# Antibody substitutions against a Clostridium perfringens resolvase

The target is a resolvase from Clostridium perfringens, possibly a single domain of it. The site covers one face of a helix, the loop and strand that follow, and nearby residues.

Target sequence: MKNSTNLINKNPERYAAIYARVSSPKENNSINAQIALGNEKALEKNLLVYNSYTDRISGLSTSPEERSGFKKLLLDAKAGCFKTLIIYRLDRLVRNYEDWKQTERLLDSLGIKLLFSDSSQQLPIDSPQSEFLNNITVMLAELEP

Starting antibody Fv: VH: QVQLQESGPGLVKPSETLSLTCTVSGFSVKDDLLHWVRQAPGKGLEWLGVIYTKGTTQYNTPFTSRLTISVDTSKNQFSLKLSSVTAADTAVYYCARSPTPPIDHWGQGTLVTVSS VL: EIVLTQSPDFQSVTPKEKVTITCRASQSIRNVLHWYQQKPDQSPKLLIKHASELLSGIPSRFSGSGSGTDFTLTINSLEAEDAATYYCQQTDGHISTFGQGTKLEIK

A model of the two together, with the target as the first chain:
């Protein structure tokens, strides 16, 4: 029996996906900047980039799962193509706490780590639940242009 | 109007350091990935390396000990230094940029000859 | 190191004919392969990214296909201005590489 496996991703832990989002088509420079920073973060973490996924849609009106770019990202994640997701800041992925709860649960069920390419941003992992909610809400409000 | 322009000495002596500067307009060097690529006369393209927006570098394996890529954001320039050159380093040198891989804009190229 | 091998190295072609250039990678690079055109005494110009995405402003006679290890650039109806050297590039690994080039000349 001949096993050819070099076309299948056998080491998803070596790969990251980059997700970038803008609210308007005329913000293409921001998409490019988010992807460039994501590639640099991947290199810093000794990760290869599996793919970059983009959406040009307001986060206020659509949940992450409804966006065409993020849907493709989720399909590849379910296929085991990568185990790390890189985004610039949290508001590139979600705009409210309910979306965050759904997205976090989904990423956790897939074993996907979230990293920020903006070095100033971190999740408040060990906070009490009420403090955690407030911290996420403040993070999203501070990043709103 | 993204533009890149290489500058530097066209002649370098063996064992010395080749030094080139790329001056850019139409974008900021701090926002894009910045590359150097060379082409020996009559030969193909050879990727030398890249510098990322926060200053992280990645060099092609044969050049890891000799190559330095750096950025001067105040002048909107980035540069190449290649130490200990030989005749094999004679080439046209291109600076280039990519907002995301791959490279979408190239400089005009500058010939550097390594000769005694 | 990911090696890209192009075929053919050189091809003499007649205008309006279909031209096919191949690029083979030494290991899977998924679809992270790009095609450049370089005319004599000019800088390279990006034609196609990610195997098949034609850049804006590039004539529709150019197309790309493939994934994994085998990739193809096609010019469906060659124009005289398409005489150039064509390079593939991979950016799937941290260290990027180019193929050796394919030179097209007009008969």
């Amino acid at each position: 029996m001949k096993n050819s496996t070099n076309l299948i991703n056998k080491n998803p832990e070596r790969y990251a996906a980059i997700y970038a989002r803008v609210s308007s088509p005329k913000e293409n420079n921001s998409i490019n900047a988010q992807i460039a920073l994501g590639n640099e973060k991947a290199l810093e973490k000794n990760l290869l980039v599996y793919n970059s996924y983009t959406d040009r849609i307001s986060g206020l009106s659509t949940s992450p799962e409804e966006r065409s770019g993020f849907k493709k990202l989720l399909l590849d994640a379910k296929a085991g193509c990568f185990k790390t997701l890189i985004i610039y800041r949290l508001d590139r992925l979600v705009r409210n706490y309910e979306d965050w709860k759904q997205t976090e649960r989904l990423l956790d069920s897939l074993g996907i780590k979230l990293l920020f390419s903006d070095s100033s941003q971190q999740l408040p992992i060990d906070s009490p639940q009420s403090e955690f909610l407030n911290n996420i809400t403040v993070m999203l409000a501070e990043l709103e242009p | 109007q993204v533009q890149l322009q290489e500058s530097g000495p066209g002649l370098v002596k063996p064992s010395e350091t080749l030094s080139l500067t790329c001056t850019v307009s139409g974008f900021s060097v701090k926002d894009d990935l910045l590359h150097w690529v060379r082409q020996a006369p009559g030969k193909g393209l050879e990727w030398l390396g890249v510098i990322y927006t926060k200053g992280t570098t990645q060099y092609n394996t044969p050049f890891t000990s000799r190559l330095t890529i750096s950025v001067d954001t105040s002048k909107n320039q980035f540069s190449l230094k290649l130490s200990s050159v030989t005749a094999a380093d004679t080439a046209v040198y291109y600076c280039a940029r990519s907002p995301t891989p791959p490279i979408d804009h190239w400089g005009q190229g500058t010939l550097v000859t390594v000769s005694s | 190191e990911i090696v890209l091998t192009q075929s053919p190295d050189f091809q003499s072609v007649t205008p309006k004919e279909k031209v096919t250039i191949t690029c083979r990678a030494s290991q899977s690079i998924r679809n992270v392969l790009h095609w450049y055109q370089q005319k004599p005494d000019q800088s390279p110009k990006l034609l196609i990214k990610h195997a098949s995405e034609l850049l804006s402003g590039i004539p529709s006679r150019f197309s790309g296909s493939g994934s994994g290890t085998d990739f193809t650039l096609t010019i469906n109806s060659l124009e005289a201005e398409d005489a150039a050297t064509y390079y593939c590039q991979q950016t799937d690994g941290h260290i990027s590489t180019f193929g050796q080039g394919t030179k097209l000349e007009i008969k």

HC and LC mark the antibody's heavy and light chains, each numbered sequentially; residues without a chain label belong to the target. All structures and outcomes here are computed, and none has been measured in an experiment. Each variant is compared with the parent sequence, the best design so far.

## LC G93Y

What does LC G93Y do in CDR-L3? It is predicted to impair binding. The glycine only grazes L48, and with tyrosine the antibody cannot be placed reliably. The ring may be too bulky here.

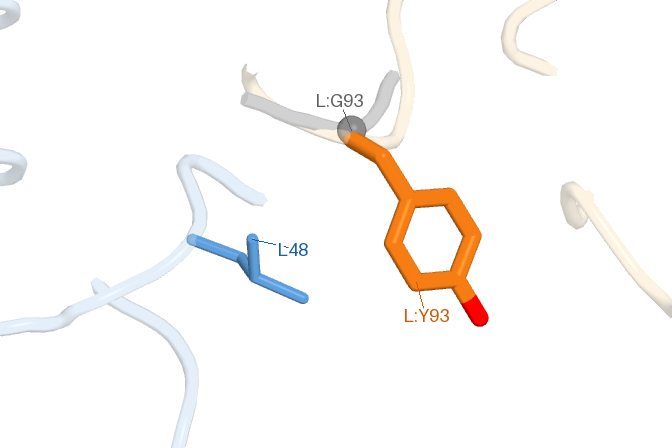
LC G93Y beside L48, with the old residue gray, the new one orange and the target blue. Throughout, dashed lines are the polar contacts of just the one model drawn; the description keeps to bonds found in a majority of the models.

## HC G55Y/T56M

How does HC G55Y/T56M fare in CDR-H2? The modelled interface deteriorates sharply. Both original residues hydrogen-bond to E40 through their backbones, while the threonine adds a side-chain bond and rests against E40 and L43. No dependable pose emerges, and neither substitution can be blamed alone.

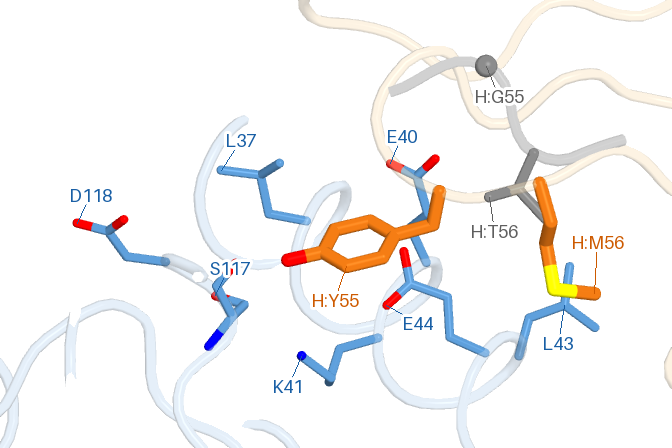
HC G55Y/T56M laid onto the parent pose, near E40, L43 and E44.

## LC G93S

What about serine in CDR-L3, LC G93S? Predicted binding is essentially unchanged, so the parent sequence stays. Serine skims L48 as glycine does, though LC H94 loses its packing there. A small side chain seems tolerable.

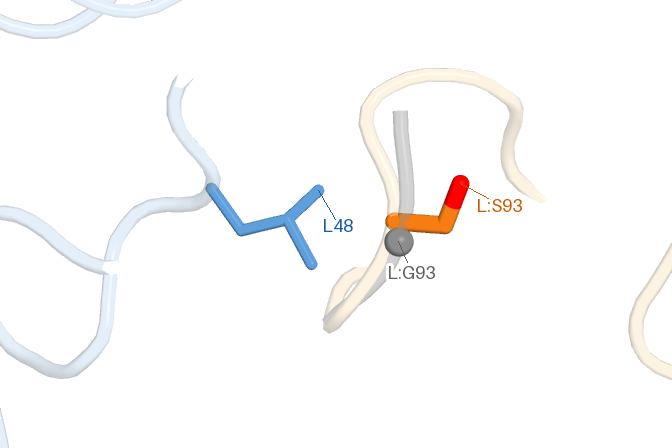
LC G93S beside L48.

## LC S28K

Does LC S28K suit CDR-L1? By the model, this variant is much less likely to bind. Serine lies against L7, whereas the long, positively charged lysine leaves the binding arrangement uncertain.

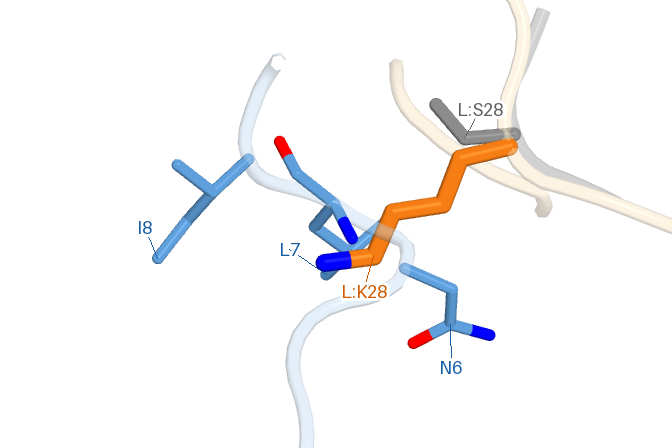
LC S28K laid onto the parent pose, near N6, L7 and I8.

## LC S28H

And histidine at that position, LC S28H? The prediction hardly moves, and serine stays. Histidine makes no consistent target contact, so touching L7 appears dispensable. Lysine's problem may instead be its charge or reach.

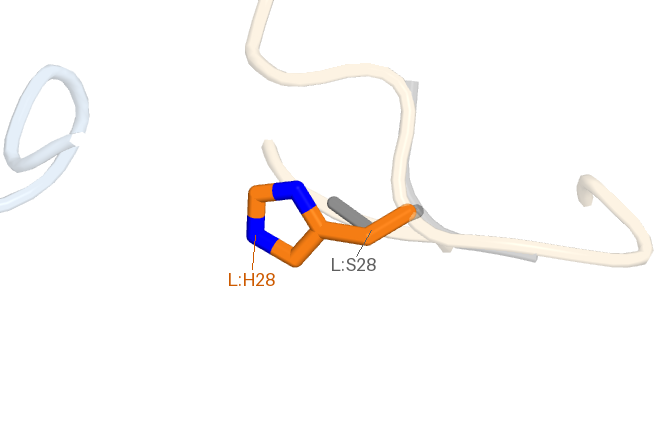
LC S28H, with the parent laid onto the new pose and no target residue close enough to draw.

## HC Y52N

What follows from HC Y52N in CDR-H2? The variant is predicted to bind far more weakly. Tyrosine spreads across N39, E40 and L43, while asparagine yields no trustworthy pose. Its short amide probably cannot replace the ring's broad surface.

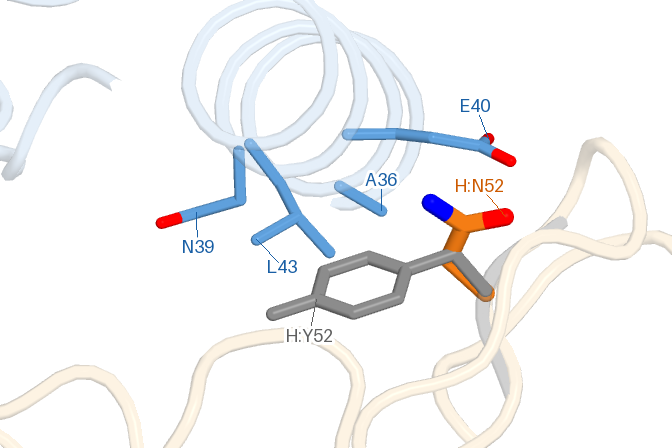
HC Y52N laid onto the parent pose, near N39, E40 and L43.

## HC K54Y

How does the same loop take HC K54Y? The substitution is predicted to impair binding severely. Lysine packs against L37 and E40, bonds to E40 through its backbone and reaches the backbone of S117. Tyrosine gives no reliable placement, perhaps because a rigid ring cannot mimic that flexible, amine-tipped chain.

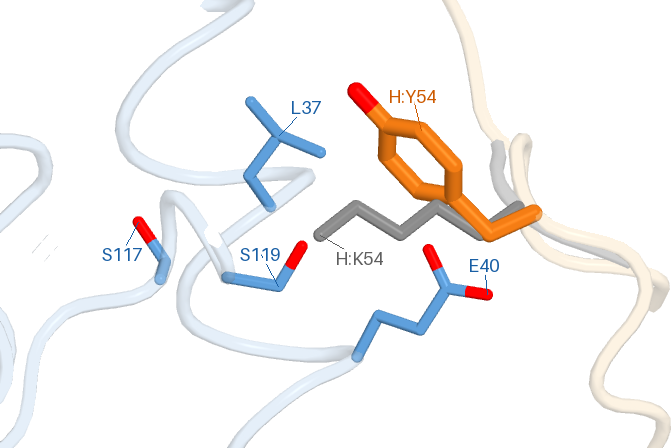
HC K54Y laid onto the parent pose, near L37, E40 and S117.

## HC T53S/LC G93S

What happens when HC T53S and LC G93S come together? The modelled interface improves greatly, and this becomes the parent sequence. In CDR-H2, HC S53 keeps threonine's backbone and side-chain bonds to E40, while LC S93 still only brushes L48.

The pose shifts, however. HC D31 meets N32, HC T100 meets V49, and the HC P99 backbone bonds to N39. Packing is lost between HC L33 and A36, HC Y52 and E40, and HC K54 and L37. Since LC G93S alone is neutral, removing threonine's methyl group probably lets the antibody resettle, though both substitutions may be needed.

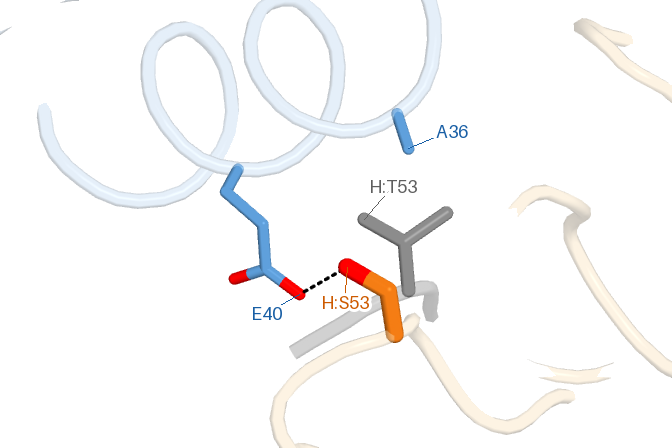
HC T53S near A36 and E40, with the parent laid onto the new pose.

## HC Y52N in the new parent sequence

How does HC Y52N behave in this setting? Binding is again predicted to be far weaker. Tyrosine now covers N39 and L43, and asparagine leaves the pose unresolved, reinforcing the case for the ring.

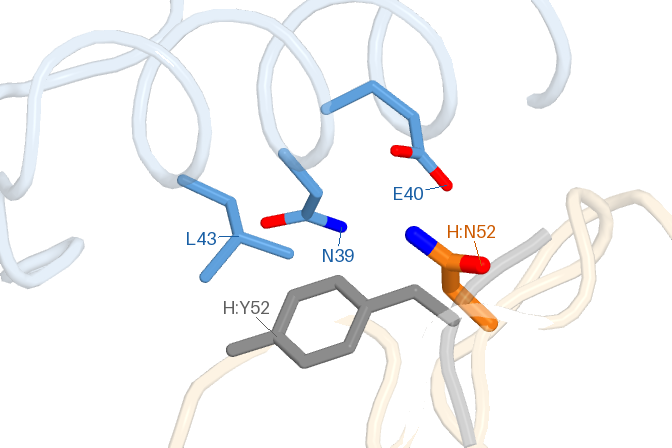
HC Y52N laid onto the parent pose, beside N39, E40 and L43.

## HC Q58I

Does HC Q58I matter in CDR-H2? It is predicted to improve binding and is carried forward. Glutamine and isoleucine both make only glancing contact with L43. A nonpolar neighbor may suit that leucine, but the contacts do not explain the gain.

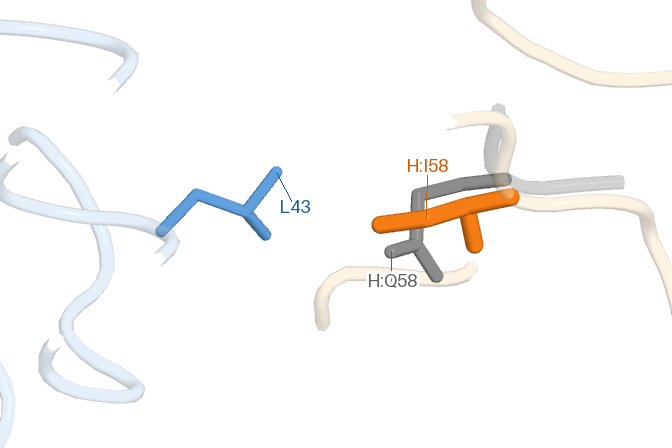
HC Q58I beside L43.

## HC L33M

What does HC L33M bring to CDR-H1? The modelled interface deteriorates badly. Leucine sits against N39, and methionine touches both N39 and A36. The added contact does not account for the loss, though the longer chain may crowd the helix.

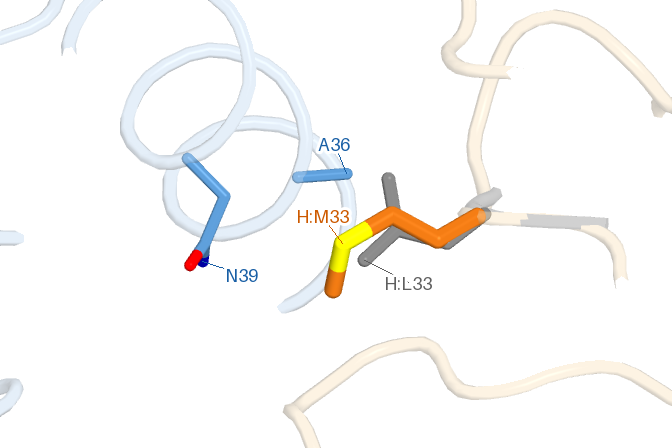
HC L33M near A36 and N39, with the parent laid onto the new pose.

## LC H94M

How does CDR-L3 respond to LC H94M? Predicted binding holds level, and histidine stays. Methionine keeps the packing against L48 but loses the hydrogen bond to the L47 backbone, suggesting that bond is expendable.

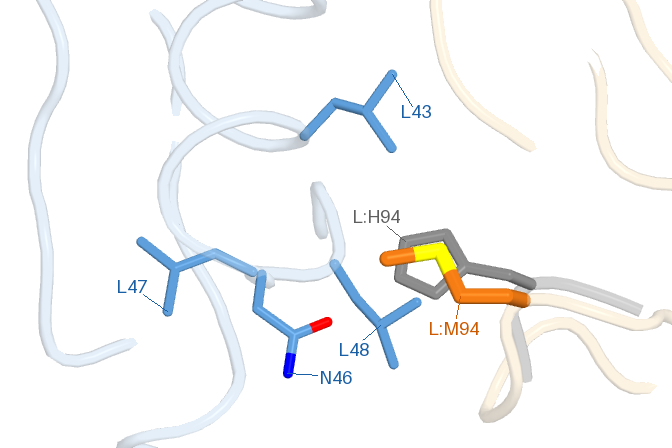
LC H94M near L43, L47 and L48.

## LC R30G

What is the effect of LC R30G in CDR-L1? The variant is predicted to bind more tightly and becomes the parent sequence. Arginine's bond to the G80 backbone disappears, and glycine just grazes I8 and N9. Neighboring LC N31 now packs against I8 and Y50, possibly helped by the extra room or flexibility.

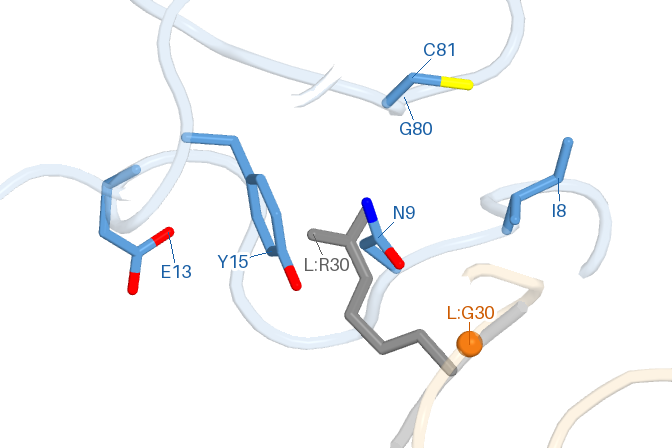
LC R30G near I8, N9 and G80.

## HC P99N

Does HC P99N change things in CDR-H3? The variant is about as likely to bind, by the model, and is not kept. Asparagine retains the backbone bond to N39, adds packing against I35 and hydrogen-bonds to S52. Losing proline's rigidity may offset those additions.

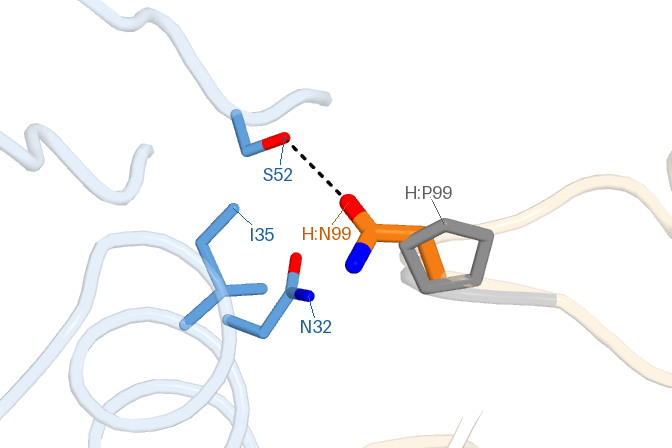
HC P99N near N32, I35 and S52.

## HC P99S/LC H94L

What comes of HC P99S/LC H94L, spanning both CDR3 loops? The modelled interface is comparable, so the parent sequence stands. Serine preserves the backbone bond to N39, while leucine keeps histidine's L48 contact and adds L43. Both positions seem tolerant.

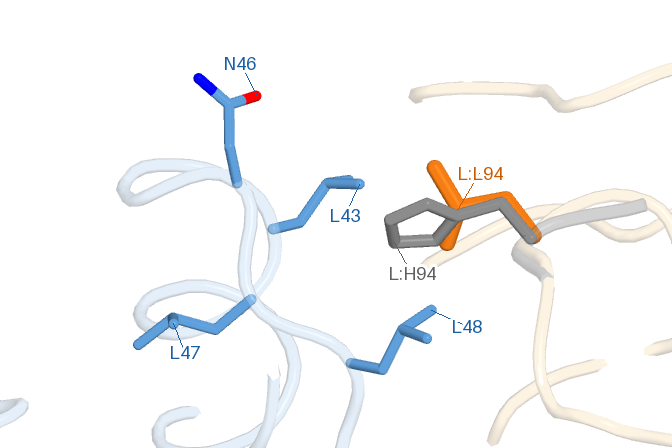
LC H94L near L43 and L48.

## The resulting design

The best design carries HC T53S/Q58I and LC R30G/G93S. Its interface is modelled with confidence, and it is predicted to bind much more tightly than the start.

Final sequence: VH: QVQLQESGPGLVKPSETLSLTCTVSGFSVKDDLLHWVRQAPGKGLEWLGVIYSKGTTIYNTPFTSRLTISVDTSKNQFSLKLSSVTAADTAVYYCARSPTPPIDHWGQGTLVTVSS VL: EIVLTQSPDFQSVTPKEKVTITCRASQSIGNVLHWYQQKPDQSPKLLIKHASELLSGIPSRFSGSGSGTDFTLTINSLEAEDAATYYCQQTDSHISTFGQGTKLEIK

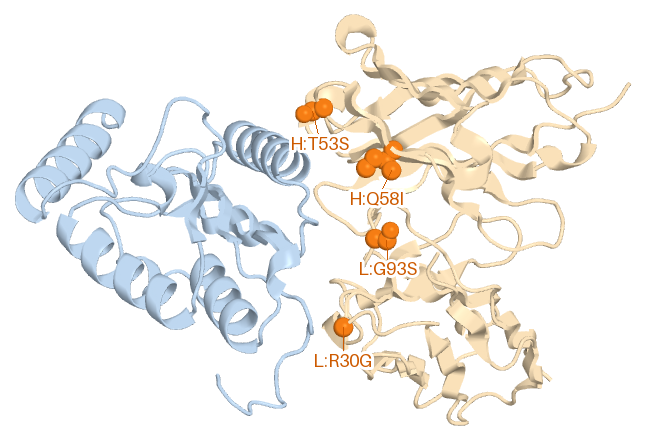
The final complex, with the target pale blue, the antibody pale orange and side chains that differ from the start as orange spheres.

## What this target wants

Along the helix, the predictions favor a CDR-H2 that hydrogen-bonds to E40, with a small hydroxyl side chain at HC 53 and lysine at HC 54. They also favor tyrosine at HC 52 over N39 and L43, leucine at HC 33 and isoleucine at HC 58. HC 99 bonds to N39 through its backbone, so its side chain can vary.

On the light chain, they favor glycine at LC 30, a small residue at LC 93 and a side chain at LC 94 that can pack against L48. In the final model, LC N31, V32 and H50 gather around target Y50, while LC E53 and LC D92 form salt bridges with K72 and R14, respectively, although no variant tests these positions.

The predictions argue against losing the HC Y52 ring, putting tyrosine at HC 54 or LC 93, enlarging HC 55 and 56 together, or introducing methionine at HC 33 or lysine at LC 28.